A tryptophan on a helix of the target, a DUF7079 domain-containing protein from an unclassified Roseateles, marks the site for this 63-residue minibinder. Two leucines join it in a greasy patch, bordered by two arginines. The structures here are computed, so every effect on binding is a prediction, not a measurement.

Target sequence: MRFIDDEAHRSARQAISQLYLDTELDELDLKSIARELAATGLPVEELQRIYETEVAPACWRNLHALPGGVWTGFDGQSLDEAIRQHRIRNATPTLWQRLSIRRWTASTRDDWSRVMKALTSI

Starting binder: DLYSAEVFKSKGFTLLKSYRMDMEDYTLWFYILRDDKSGDYKLFAVLYDEGRYWYALEPYKRN

Structure prediction before any mutation:
């Protein structure tokens, strides 16, 4: 799949990346993320794809690399560069890629489910 | 079990060993097979996750 570089996708990537900050997110934080995702106009299926195949592969190491998990300026690498480097390019993940997605989303799945529930309530 | 030794035999494989791992919300099966014609070993993996099945058939190295 080609990398989509438009404003809606950039906003979705940034909003979803907040799940990978080394900080516990409260209900207000999750609702704020949901409003950011709603504002992109992207369908839920595309938001799910961005989470599983773009943000998670790029960001999961940050939860384990440094306290605070700050994205911008971390290794001098932008979120966009990290996503281009680590994303799953397959339209349909292989079995092994699906297991990797499970690993990369393990600590954020609860928050993601709550974000998606809030999103469908808007 | 998803597959019996008889099913594998009908497809030209001898089932050597099987594993099932039940996780909280997904299930994995691994089948160690020998191709009856070539003698090569294969790993057949099955994942059930969120109502869907994924499959892989790969070479298996045996020491």
């Amino acid at each position: 799949m080609r990398f989509i570089d438009d404003e809606a996708h950039r906003s979705a990537r940034q909003a979803i990346s907040q799940l990978y900050l080394d900080t516990e997110l409260d209900e207000l934080d999750l609702k704020s993320i949901a409003r950011e995702l709603a504002a992109t106009g992207l369908p839920v299926e595309e938001l799910q794809r961005i989470y599983e195949t773009e943000v998670a592969p790029a960001c999961w190491r940050n939860l384990h690399a440094l306290p605070g998990g700050v994205w911008t300026g971390f290794d001098g690498q932008s979120l966009d560069e990290a996503i281009r480097q680590h994303r799953i390019r397959n339209a349909t993940p292989t079995l092994w890629q699906r297991l990797s997605i499970r690993r990369w989303t393990a600590s954020t799945r609860d928050d993601w489910s709550r974000v998606m529930k809030a999103l469908t309530s808007i | 079990d998803l597959y019996s030794a008889e099913v594998f035999k009908s497809k030209g494989f001898t089932l050597l060993k099987s594993y099932r791992m039940d996780m909280e919300d997904y299930t994995l099966w691994f089948y160690i097979l020998r191709d009856d014609k070539s003698g090569d070993y294969k790993l057949f993996a099955v994942l059930y996750d969120e109502g869907r099945y994924w499959y892989a058939l790969e070479p298996y190295k045996r020491n």

The binder lays its β-strands against that helix. Its F30, A45 and A56 meet the tryptophan, target W96, while its E58 both touches and hydrogen-bonds to the ring. Binder A45, L47, W54 and A56 surround target L95, and binder L28 and L47 cover target L99. On the charged side, binder D25, D49 and E50 form salt bridges to the arginine pair, target R98 and R102.

Each candidate is built on the best design so far, called the template, and compared with it. The starting binder is the first template.

## Candidate 1: D49W and E58L

Together, D49W and E58L are expected to hurt badly. In the template, D49 on the binder's third strand pairs with target R98 and R102, and E58 on the fourth hydrogen-bonds to target W96. The hydrophobic replacements can reproduce neither interaction, which may be why the candidate has no reliable placement on the target.

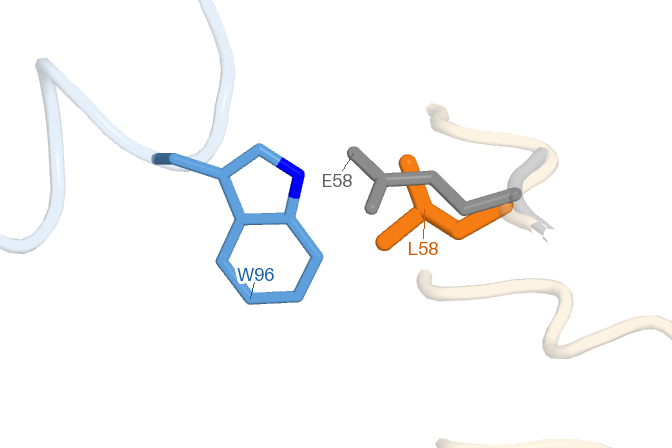
E58L beside target W96, overlaid on the template's pose, with the old side chain gray, the new one orange and the target blue. Throughout, dashed lines are the polar contacts of just the one model drawn; a bond that most other predictions lack is treated as absent in the text.

## Candidate 2: Y26T and L47D

For Y26T with L47D, the predicted effect is strongly negative. Binder Y26 reaches from a loop to target R102, and L47 on the third strand lies against target L95, R98 and L99. The new contacts are uncertain, but burying an aspartate's charge between leucines could be costly, as could losing the tyrosine ring.

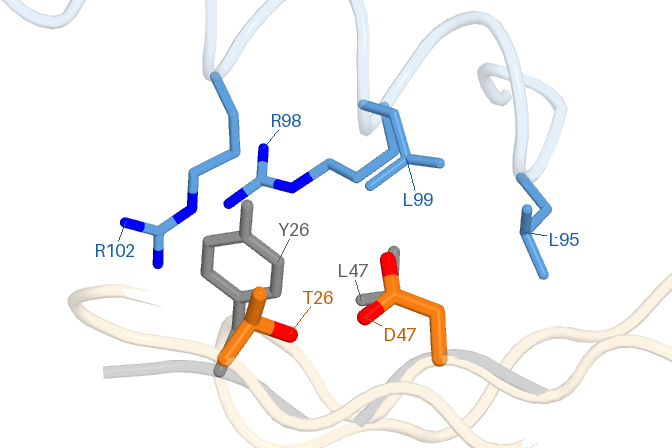
L47D and Y26T on the template's pose, with target L95, R98, L99 and R102.

## Candidate 3: L47I and E50S

L47I and E50S are predicted to destabilize the complex greatly. Isoleucine keeps position 47 hydrophobic but branches closer to the backbone, while serine cannot maintain the salt bridge from the binder's loop residue E50 to target R98. No dependable binding geometry emerges, and either change could be responsible.

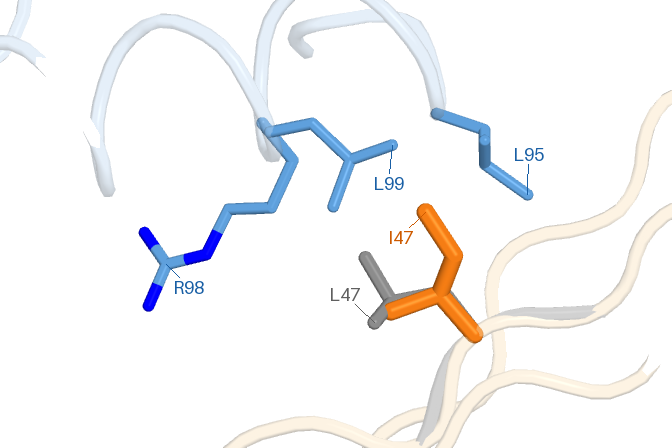
L47I superimposed on the template near target L95, R98 and L99.

## Candidate 4: D25Y and D49E

Combining D25Y with D49E is expected to hurt a great deal. Tyrosine removes the charge that links binder loop residue D25 to target R102. Glutamate preserves the charge at 49, though its extra carbon might misalign it with target R98 and R102. The modeled arrangement is too uncertain to check that idea.

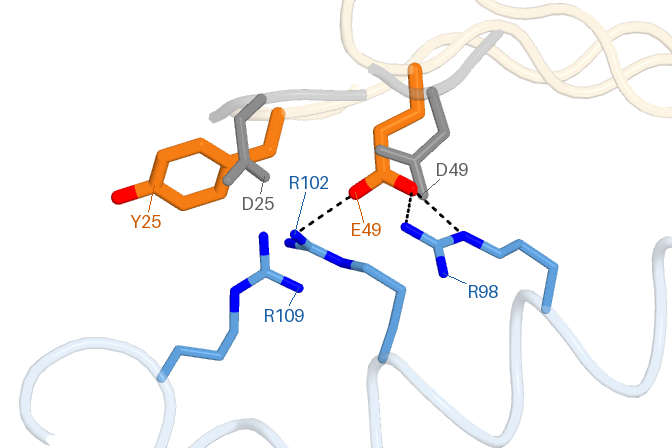
D49E and D25Y with target R98, R102 and R109.

## Candidate 5: L47Y and R52L

With L47Y and R52L, the predicted effect is sharply negative. Binder R52, on the fourth strand, only grazes target T92, whereas L47 sits among target L95, R98 and L99. A bulky tyrosine may crowd that space, although the candidate never settles clearly enough to show it.

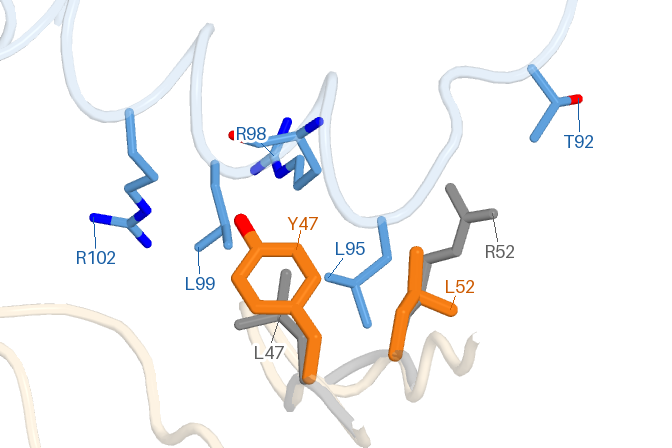
L47Y and R52L overlaid on the template, with target T92, L95, R98, L99 and R102.

## Candidate 6: Y26E and A45S

Y26E plus A45S is predicted to destabilize the complex severely. Glutamate could in principle attract target R102, but it lacks the flat ring that Y26 rests against that arginine. Serine brings a hydroxyl to the third strand, where A45 meets target L95 and W96. Both plausibly weaken packing, and the binder's position becomes unclear.

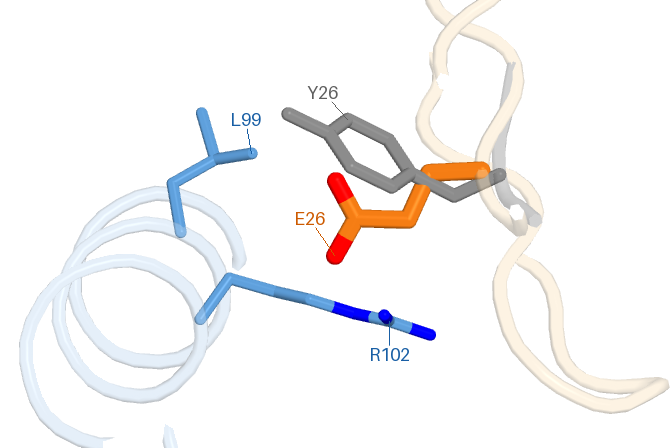
Y26E placed on the template's pose beside target L99 and R102.

## Candidate 7: Y26L and L47E

The substitutions Y26L and L47E are expected to hurt substantially. Again the binder gives up its ring beside target R102 and puts an acid near target L95 and L99. There is no trustworthy complex to inspect, but nearby target R98 apparently does not offer enough attraction to compensate.

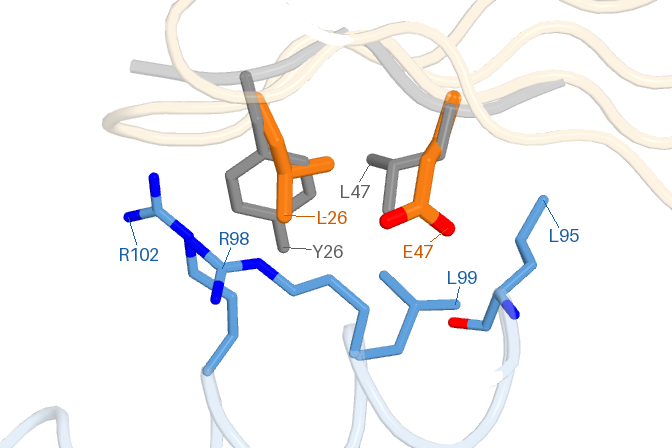
L47E and Y26L superimposed on the template, with target L95, R98, L99 and R102.

## Candidate 8: L28Y and R52E

The predicted effect of L28Y with R52E is large and negative. L28, on the binder's second strand, contacts target L99, and tyrosine may be too big for that fit. R52E reverses a charge at the fringe, near target T92. With the new contacts unresolved, the cause stays open.

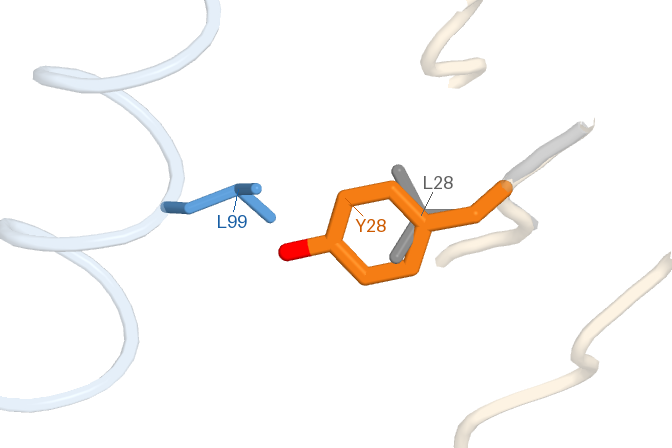
L28Y on the template's pose next to target L99.

## Candidate 9: A45S and V46T

A45S and V46T are predicted to destabilize the complex markedly. Binder A45 lies against target L95 and W96, while V46 just brushes L95. Both substitutions add a hydroxyl with little change in size, suggesting that this part of the third strand prefers nonpolar groups. The candidate finds no convincing position on the helix.

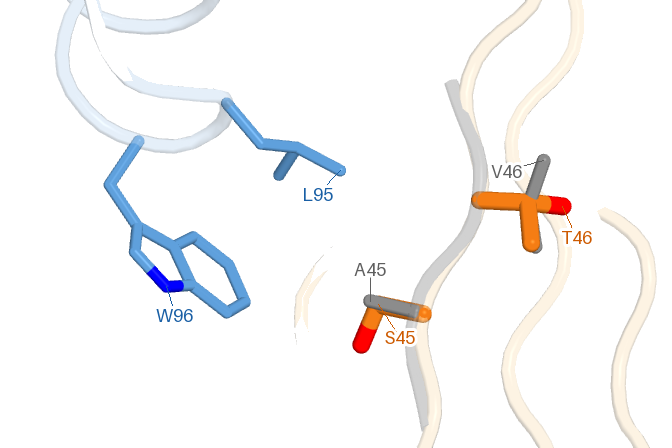
A45S and V46T overlaid on the template near target L95 and W96.

## Candidate 10: D25P and V46I

Pairing D25P with V46I is expected to hurt considerably. Proline cannot form D25's salt bridge to target R102 and also constrains the binder's loop. Isoleucine adds bulk at a position that hardly reaches target L95. The loop change looks the likelier cause, though no reliable structure confirms it.

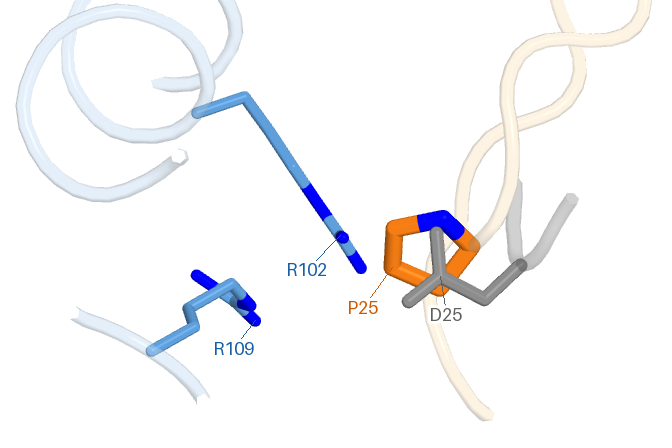
D25P laid onto the template, with target R102 and R109.

## Candidate 11: L47T and Y55R

L47T and Y55R have a strongly negative predicted effect. Threonine puts a polar, branched side chain where leucine meets target L95, R98 and L99. Binder Y55 has only glancing contact with target L95, so arginine might instead disturb the binder's own fourth strand. How this candidate would dock is unclear.

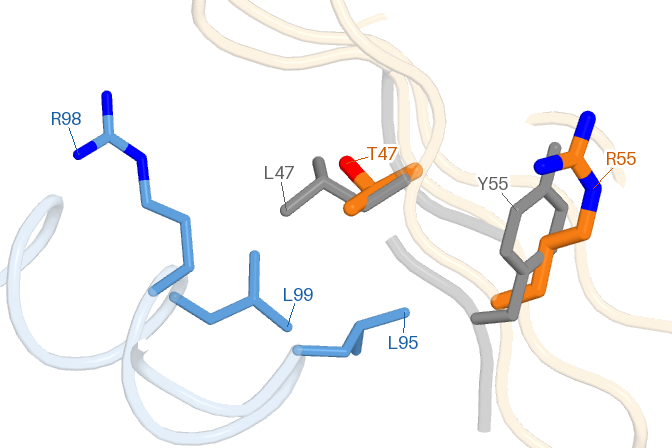
L47T and Y55R on the template's pose, with target L95, R98 and L99.

## Candidate 12: L47Y and A56P

L47Y, now with A56P, is predicted to destabilize the complex by a wide margin. Binder A56 nestles against target L95 and W96. Proline lacks the backbone NH that helps strands pair, so it may distort the sheet, adding to any crowding from tyrosine at 47. No well-defined interface remains.

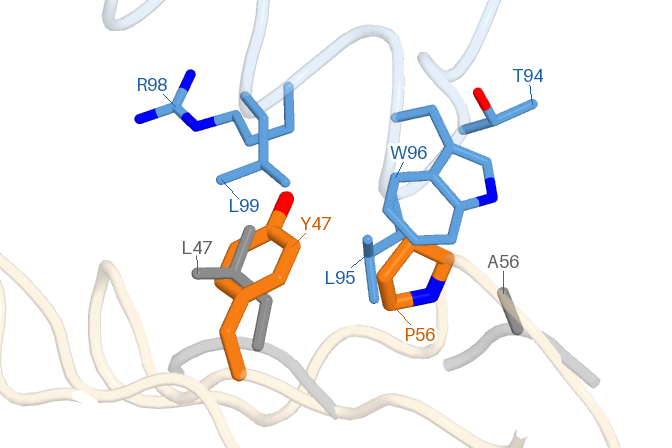
L47Y and A56P superimposed on the template near target L95, W96, R98 and L99.

## Candidate 13: M21L and W54Y

Together, M21L and W54Y are expected to help, and this candidate becomes the template. On the binder's fourth strand, W54 lies against target L95 and R98 and hydrogen-bonds to the backbone of target P93. Tyrosine keeps the packing but drops that bond. Elsewhere, binder E50 now comes close to target E52, a potentially repulsive pairing.

These contacts do not explain the gain. The smaller ring may sit more comfortably, or leucine may benefit the binder's fold from position 21 on the first strand, where neither residue steadily touches the target. Both substitutions are carried forward.

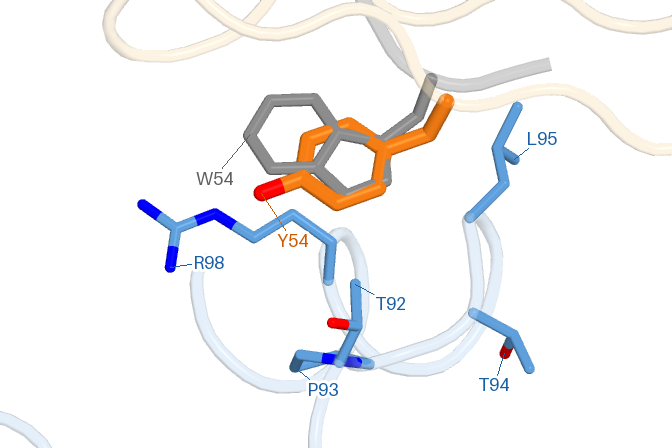
W54Y with target T92, P93, T94, L95 and R98.

## Candidate 14: D49Y and E58D

Against the new template, D49Y with E58D is expected to hurt badly. Tyrosine removes D49's salt bridges to target R98 and R102. Aspartate keeps the charge at 58 but may be too short to hydrogen-bond to target W96. As in candidate 1, changing both positions leaves the binding geometry in doubt.

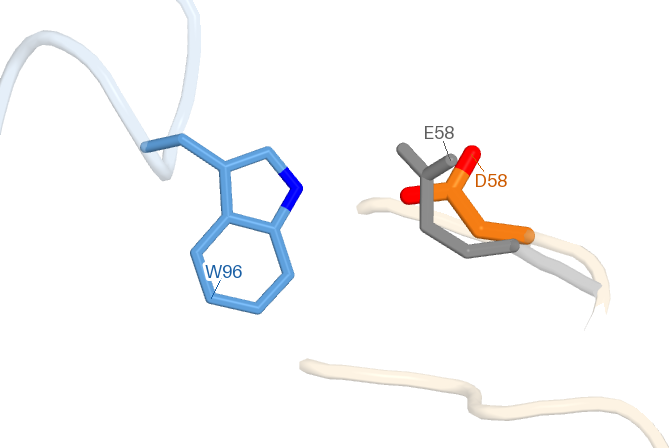
E58D overlaid on the template beside target W96.

## Candidate 15: D49Q and Y54W

For D49Q and Y54W, the predicted effect is heavily negative. Glutamine is polar but has no charge to offer target R98 and R102. Tryptophan at binder position 54 already fits against target L95 and R98 in the starting design, so the missing acid is the stronger suspect for the loss of a clear interface.

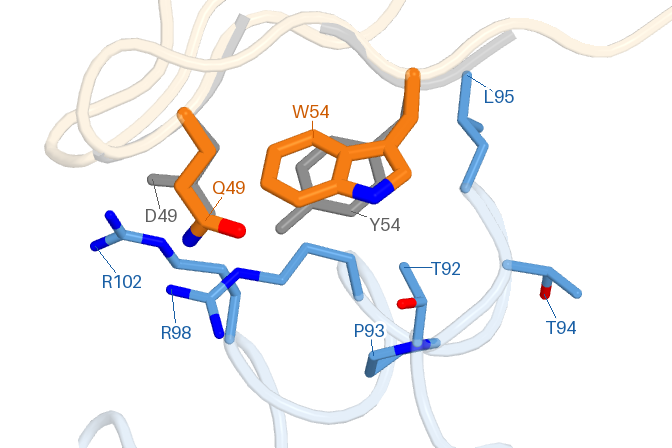
Y54W and D49Q on the template's pose, with target P93, L95, R98 and R102.

## Candidate 16: Y26F and Y54F

Y26F and Y54F are predicted to destabilize the complex greatly. Each removes only a hydroxyl, preserving the rings that meet target R102 and target L95 and R98, respectively. Even so, the binder can no longer be placed with confidence. The template's packing does not account for this, but at least one hydroxyl seems to matter.

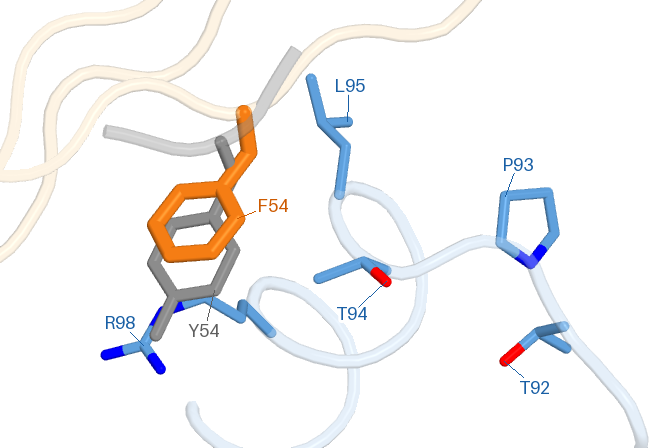
Y54F alongside target T92, P93, T94, L95 and R98.

## Candidate 17: L43Q and E58R

L43Q with E58R is expected to hurt. Position 43, on the binder's third strand, skims target W96 both before and after. Arginine at 58 lies against that tryptophan but cannot accept a hydrogen bond from its ring as glutamate does. That loss may explain the decline, though L43Q could contribute.

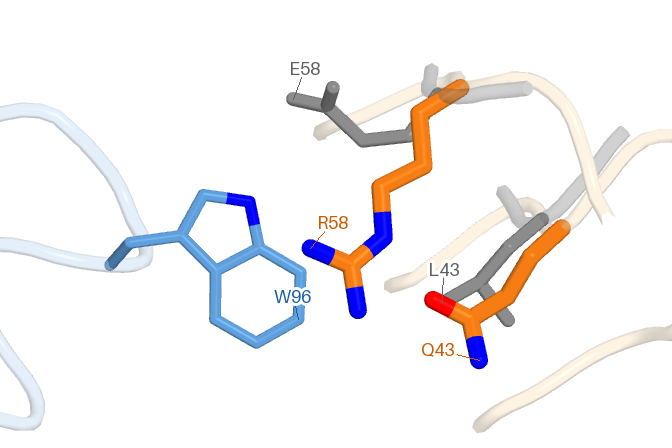
E58R and L43Q around target W96.

## Candidate 18: L47G and R52K

The predicted effect of L47G with R52K is strongly positive, and both substitutions are kept. Glycine gives up leucine's packing against target L95, R98 and L99, retaining only a faint touch on L95. Lysine at 52 loses arginine's marginal contact with target T92.

The neighbors shift as well. Binder Y26 now reaches target L99, L28 moves from target L99 to L95, and D49 presses against target R102, while A45 lets go of target L95. Removing the side chain at 47 may let the helix settle differently against the sheet. That would fit the poor results of the other replacements there, which all still occupy the space, but no candidate separates L47G from R52K.

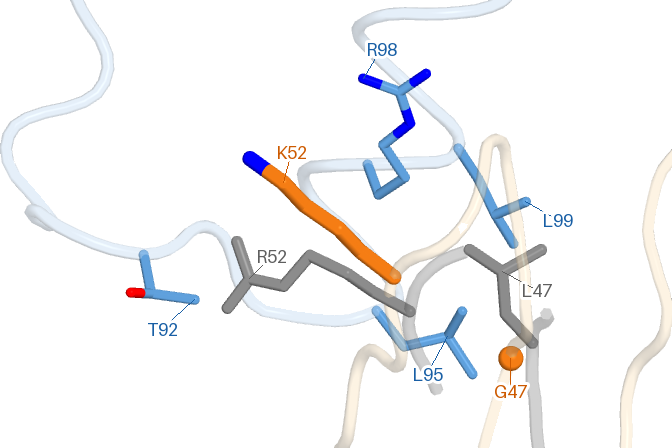
L47G and R52K with target T92, L95, R98 and L99.

## What this target wants

Candidate 18 is the best design overall. It carries M21L, L47G, R52K and W54Y, a set predicted to stabilize the complex greatly relative to the start, and its interface is modeled with confidence.

Final binder: DLYSAEVFKSKGFTLLKSYRLDMEDYTLWFYILRDDKSGDYKLFAVGYDEGKYYYALEPYKRN

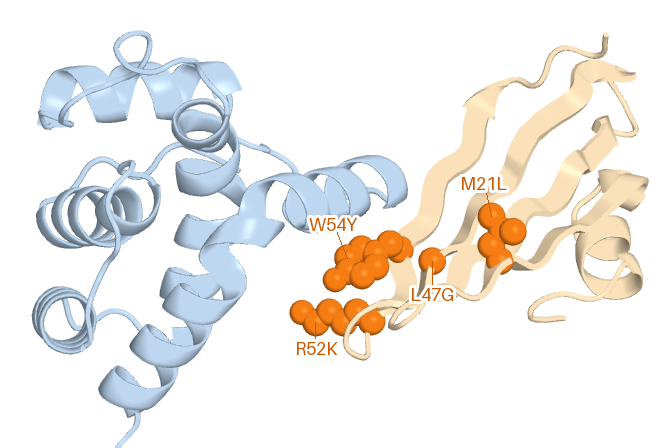
The final complex, with the target pale blue, the binder pale orange and the side chains that differ from the start as orange spheres.

The predictions favor acids facing the target's arginines: binder D25 for R102, E50 for R98, and D49 for both. They also favor tyrosine at binder position 26, against target L99 and R102, and at 54, against target P93, L95 and R98. Next door, the backbone of binder Y55 hydrogen-bonds to that of target L95.

Over the greasy patch, the preferred surface is nonpolar and low in profile. Binder L28 meets target L95, and glycine leaves room at 47. Binder F30 and the small A45 and A56 cradle target W96, with E58 supplying a hydrogen bond.

Because the substitutions come in pairs, individual blame remains an inference. Still, the predictions argue against removing or resizing the acids, replacing the tyrosines, putting proline at 25 or 56, and adding bulk or polarity at 28, 45 or 47.